Reshaping a minibinder for the UPF0125 protein ASQ50_07790

Our target was ASQ50_07790, a UPF0125 protein from Gammaproteobacteria. The site was a stretch of its beta strands, together with the loops around them.

The target sequence, possibly a single domain of the protein, was: MQVEVAYARPDKQQIVAIEVPEGTTAIEAVKLSGITDIFPEIDPDATDMGVFGKVIKDPAGHELREGDRVELYRPLKIDPKQARLNRAKKKA

The starting minibinder, 68 residues long, was: SEAAAQALLKSPNALEKIRRAFRRSGSARAFVRRYGDKLLTRAIIKARNSGDEDAYEEFRDGMREVRQ

The two are predicted to dock like this:
Amino acid sequence: MQVEVAYARPDKQQIVAIEVPEGTTAIEAVKLSGITDIFPEIDPDATDMGVFGKVIKDPAGHELREGDRVELYRPLKIDPKQARLNRAKKKA
Amino acid sequence: SEAAAQALLKSPNALEKIRRAFRRSGSARAFVRRYGDKLLTRAIIKARNSGDEDAYEEFRDGMREVRQ
């Protein structure tokens, strides 16, 4: 199935189209897209994600549908609660 | 058009200019017809990255409408 992965910052933006198997999750698609090679600041295991503006609560478990466009959000400001959660997940 | 989308992206306060253009278009579908759906995706990302929750919700709702 065809999906897209999008990222934007003030000076550079990219949307990458890829073919993935059915059942591919949002995180898997991000890793398969190679967008982290274009934007090395992205950590796909710690980045908030959305599809067509709807935030994905569990990107590791969210299976994509044909034609979905995953959006990668950059945390310019990190909520202290979220920072604690991110450190805990890194040890896992 | 791509040229119109790029003009907005290059502007100082690009997010504010995109938001104004979105509202002036009269509908999310009209905005996408003129500027493309990829600009709306970029607007969503930029609004969320800047912490502008009102802009984010506005663009998100517009994308949802376009996708119906």

All the structures and binding effects described here were computed, and none was measured at the bench.

At the start, the binder's fourth helix lay across the target's strands, meeting A6, Y7, A8, I15, R69 and E71, while its fifth helix rested against the target loop holding F52 and G53. A script chose the swaps, and each design was compared with the best one so far, which we'll call the reference.

1. The first design swapped T to Y at position 41 and R to L at position 48, both in helix 4, and the calculation strongly disfavored it. Binder T41 had hydrogen-bonded to target R69, and binder R48 had formed a salt bridge with target D48. The variant could not be placed reliably, and the blame could not be divided between the swaps.

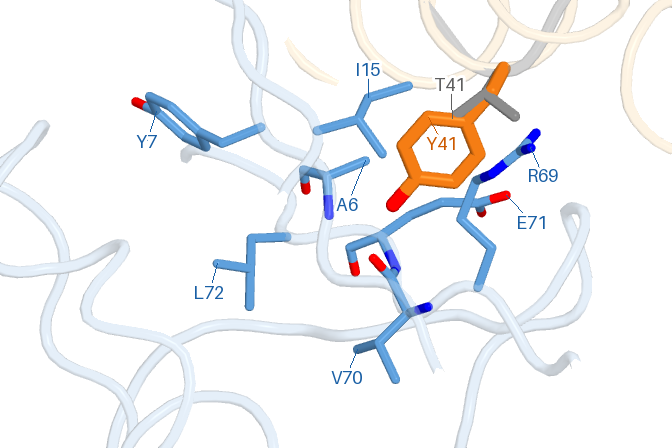
T to Y at position 41, overlaid on the earlier pose, with the old side chain gray, the new one orange and target residues, including I15, R69 and E71, blue. These views use one predicted model apiece and draw its polar contacts as dashes; the description keeps to bonds found in a majority of the models.

2. With I to T at position 45, in helix 4, predicted binding was much weaker. The isoleucine had nestled among target A6, Y7, A8, E71 and Y73, and without it no dependable pose emerged. Threonine, smaller and more polar, probably left this central patch poorly filled.

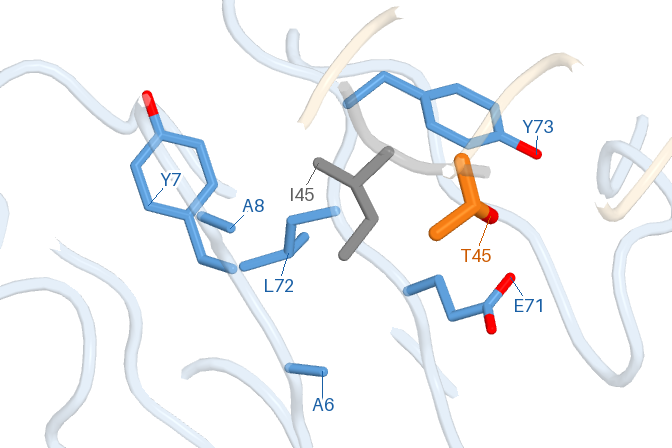
I to T at position 45, among target A6, Y7, A8, E71 and Y73.

3. Swapping D to Y at position 37 had a large negative predicted effect. The aspartate, early in helix 4, had made a salt bridge with target R69, whereas the tyrosine design had no well-defined placement. Losing the charge pair, adding a bulky ring, or both may have been responsible.

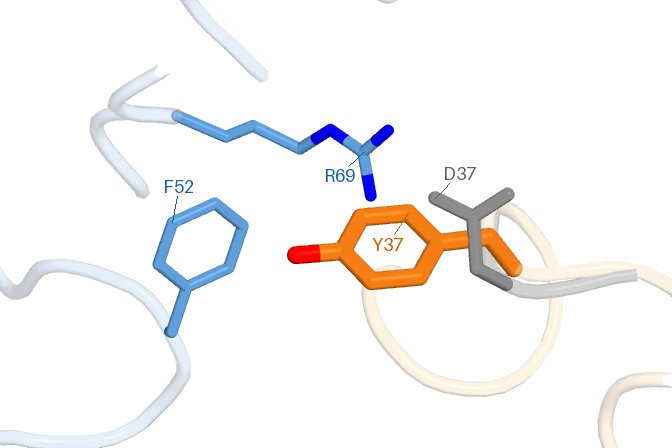
D to Y at position 37, overlaid on the earlier pose near target F52 and R69.

4. Next came I to R at position 44, which the calculation heavily disfavored. This helix 4 isoleucine had rested on target G53, and with arginine the binder's position became uncertain. Glycine lets a neighbor come right up to the backbone, and a long, charged side chain plausibly fitted badly there.

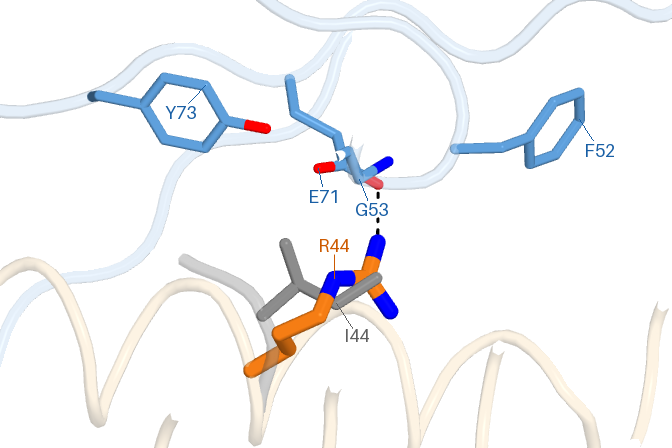
I to R at position 44, with target F52, G53, E71 and Y73.

5. Over in helix 5, R to L at position 60 gave weaker predicted binding. Both side chains lay against target G53, so the contacts did not explain the difference.

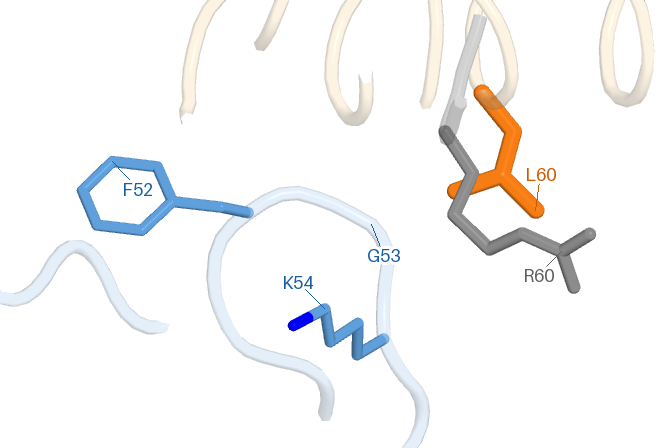
R to L at position 60, beside target F52, G53 and K54.

6. For R to S at position 48, the predicted effect was negative. Arginine had paired with target D48 and leaned on target Y73. Serine instead made hydrogen bonds to target R74 and the backbone of A8, with the binder sitting differently. So short a side chain presumably could not cover Y73 and support the original arrangement.

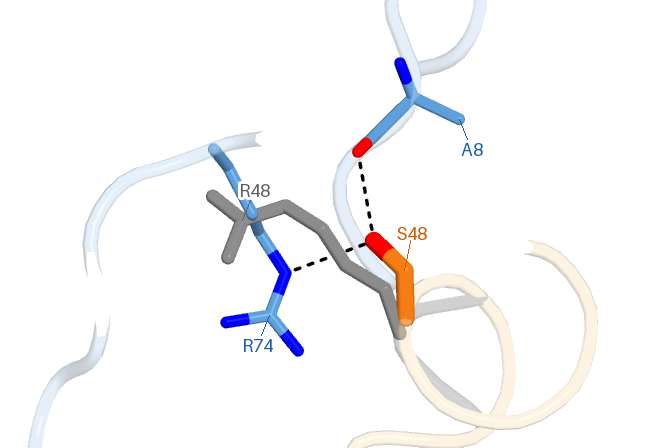
R to S at position 48, with the earlier binder overlaid on the variant's pose near target A8 and R74.

7. This design combined K to L at position 46 with R to Y at position 48, and the calculation favored it. In helix 4, lysine's hydrogen bond to the backbone of target R9 gave way to leucine packing against target A8, R9 and P10. Tyrosine kept the contact with target Y73 and replaced the salt bridge to target D48 with a hydrogen bond. Nearby, binder N49 gained contact with Y73 but lost its hydrogen bond to the A8 backbone. This comparison alone could credit neither swap, and both entered the new reference.

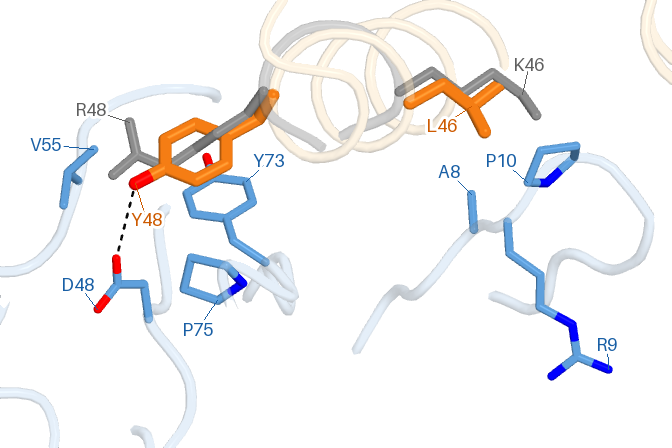
K to L at position 46 and R to Y at position 48, with target A8, R9, P10, D48 and Y73.

8. Pairing L to I at position 9, in helix 1, with K to Q at position 38, in helix 4, left predicted binding about the same. Isoleucine touched target Q13 as leucine had. Glutamine stayed against target I15 but lacked the salt bridge that lysine made with target E4 in the reference, while the backbone of binder D37 gained a hydrogen bond to target R69. The bridge seemed dispensable, or its loss was offset. Neither swap was kept.

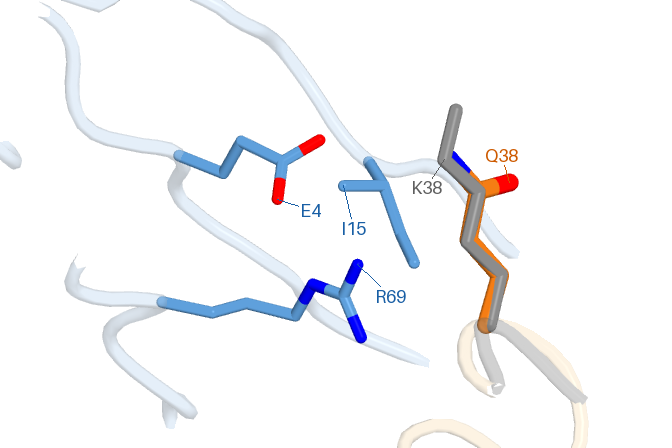
K to Q at position 38, near target E4, I15 and R69.

9. Going back from Y to R at position 48 was essentially neutral in the calculation. Arginine still lay on target Y73, though it made no bond to target D48, so covering that ring appeared to matter more than engaging the acid. Since this design differed from the start only by L46, it also pointed to the leucine as the source of the earlier gain. The reference kept Y48.

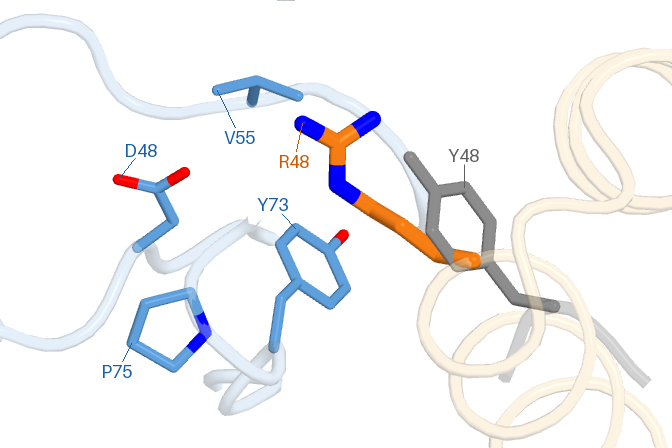
Y to R at position 48, with target D48, V55, Y73 and P75.

10. In helix 2, A to P at position 14 had a positive predicted effect. Alanine had made no consistent contact with the target, whereas proline settled against target P10. The meeting of the two rings probably buried some extra nonpolar surface, and proline's rigidity may have steadied the local backbone. The swap joined the reference.

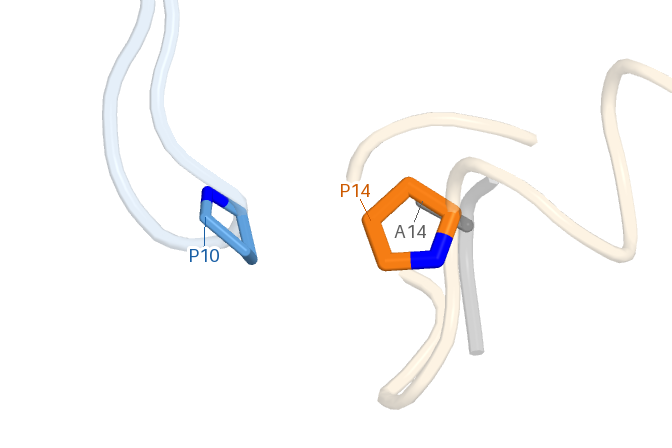
A to P at position 14, beside target P10.

11. Predicted binding was far weaker after I to N at position 44. In this reference, isoleucine touched both G53 and Y73 of the target. Asparagine offered a hydrogen bond to Y73 instead, and binder K38 lost its salt bridge with target E4. Together with the arginine result, this suggested that the position needed nonpolar packing, which a hydrogen bond could not replace.

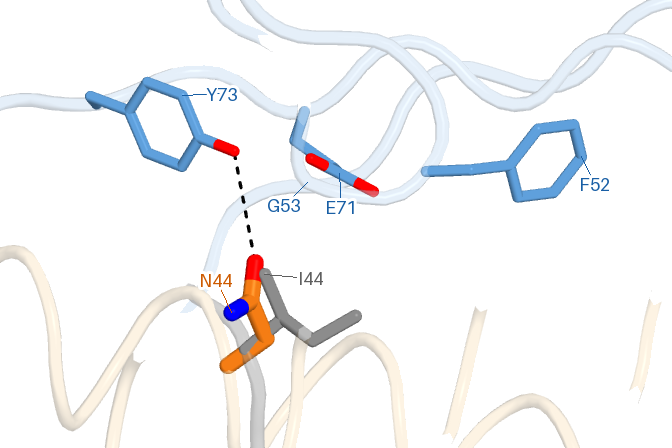
I to N at position 44, with target F52, G53, E71 and Y73.

12. A design carrying K to A at position 38 and N to L at position 49 was strongly disfavored by the calculation. Alanine lost the bridge to target E4 and only grazed target I15 and R69. Binder N49 had hydrogen-bonded to the backbone of target R74 and, through its own backbone, to that of L76. Leucine made neither bond, though it lay against target Y7, Y73 and P75. Because the E4 bridge had seemed expendable earlier, the lost loop bonds were the likelier cause, but neither swap was tested alone.

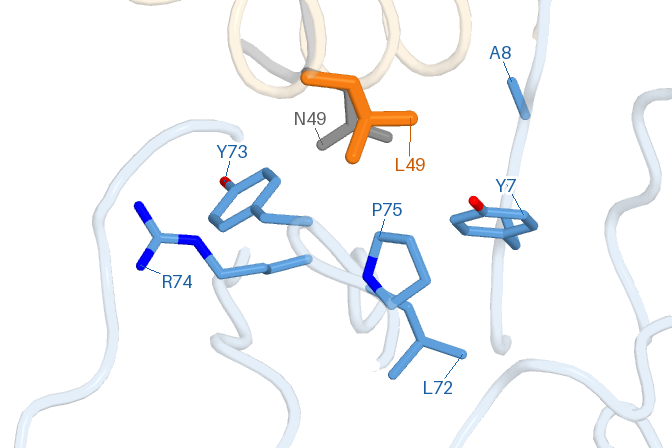
N to L at position 49, among target Y7, A8, Y73, R74 and P75.

13. When L to Q at position 46 accompanied Y to Q at position 48, the predicted effect was sharply negative. Binder Q46 merely brushed the target A8, R9 and P10 that leucine had covered, and binder Q48 retained target Y73 but not P75. Binder L9, P14 and K38 also lost contacts. Two flexible polar side chains apparently loosened the wider interface, though their shares could not be separated.

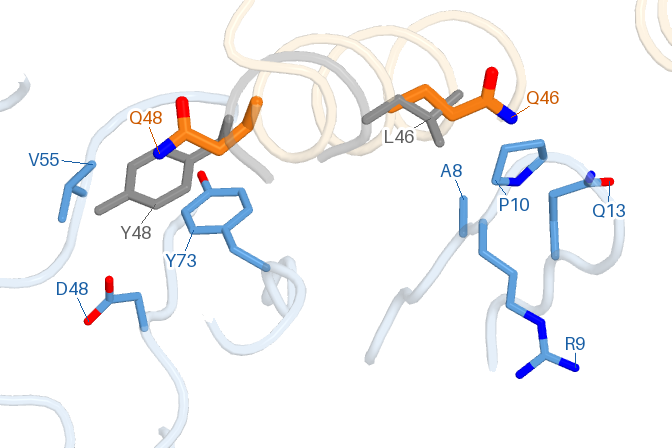
L to Q at position 46 and Y to Q at position 48, with target A8, R9, P10 and Y73.

14. The calculation disfavored M to F at position 63, in helix 5. Either residue sat against target F52, so the contacts offered no clear reason. Perhaps flexible methionine adapted to that ring more easily than a rigid phenylalanine could.

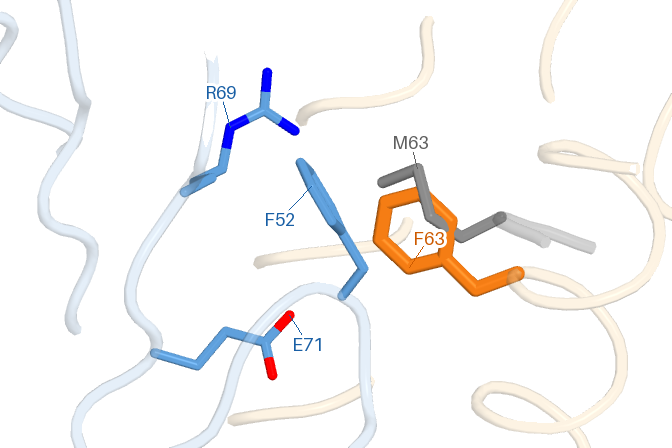
M to F at position 63, near target F52, R69 and E71.

15. With R to L at position 42, in helix 4, predicted binding was stronger. Arginine had touched target Q13, and leucine kept that contact while also reaching target I15. A nonpolar side chain likely made a better neighbor for this hydrophobic strand residue. The design became the reference.

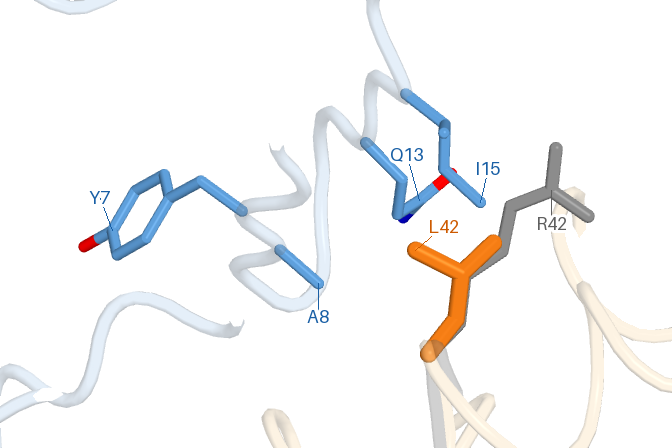
R to L at position 42, with target Y7, A8, Q13 and I15.

16. Swapping T to Y at position 41, this time alone, made predicted binding much weaker. Threonine had hydrogen-bonded to target R69 and fitted against R69 and E71. Tyrosine spread more widely and bonded to the backbones of target E4, A6 and V70, but lost the hydrogen bond to R69. Broader contact was thus no guarantee of improvement, and the ring may have crowded a spot suited to a small residue.

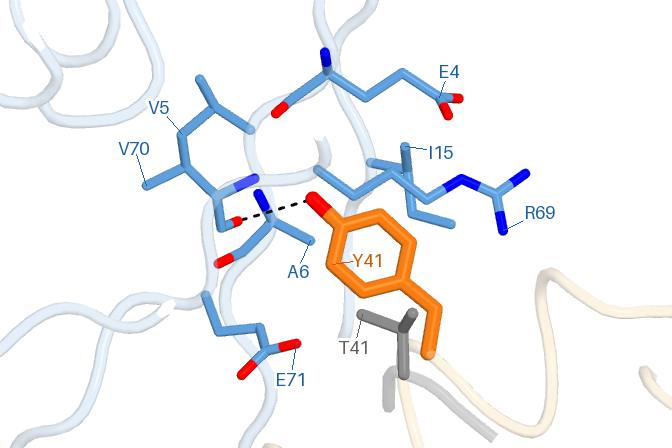
T to Y at position 41, among target E4, A6, I15, R69, V70 and E71.

The best overall was design 15, with a confidently modelled interface and much stronger predicted binding than the start. It carried A to P at position 14, R to L at position 42, K to L at position 46 and R to Y at position 48.

Its sequence was: SEAAAQALLKSPNPLEKIRRAFRRSGSARAFVRRYGDKLLTLAIILAYNSGDEDAYEEFRDGMREVRQ

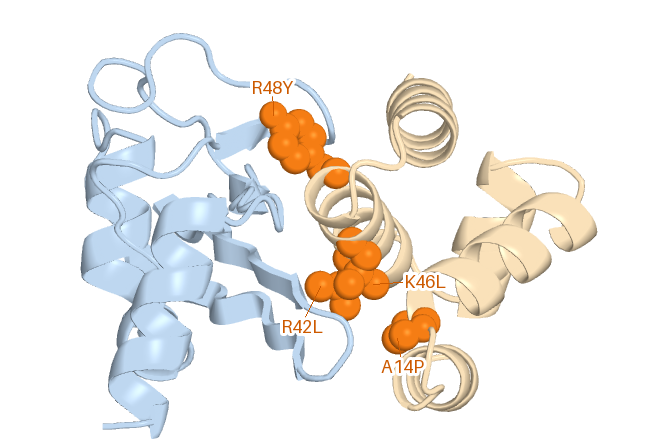
The whole final complex, with the target pale blue, the binder pale orange and side chains that differ from the start as orange spheres.

So what did this target want? The predictions favored a nonpolar face on binder helix 4, with I44 against target G53 and Y73, I45 over target A6 to A8, L42 beside target Q13 and I15, and L46 along target A8 to P10. Binder P14 added packing against that same P10. At binder position 48, tyrosine and arginine, both able to cover target Y73, served about equally.

Around that face, the predictions favored keeping the acidic D37 and the small, polar T41 as partners for target R69, and probably N49 for the backbone of the target's R74 loop. In helix 5, R60 and M63 were preferred to the replacements tried. The changes to avoid, by the calculation, were polar or charged residues at binder positions 44 and 45, serine at 48, glutamines at 46 and 48 together, and bulky aromatic rings at 37, 41 and 63.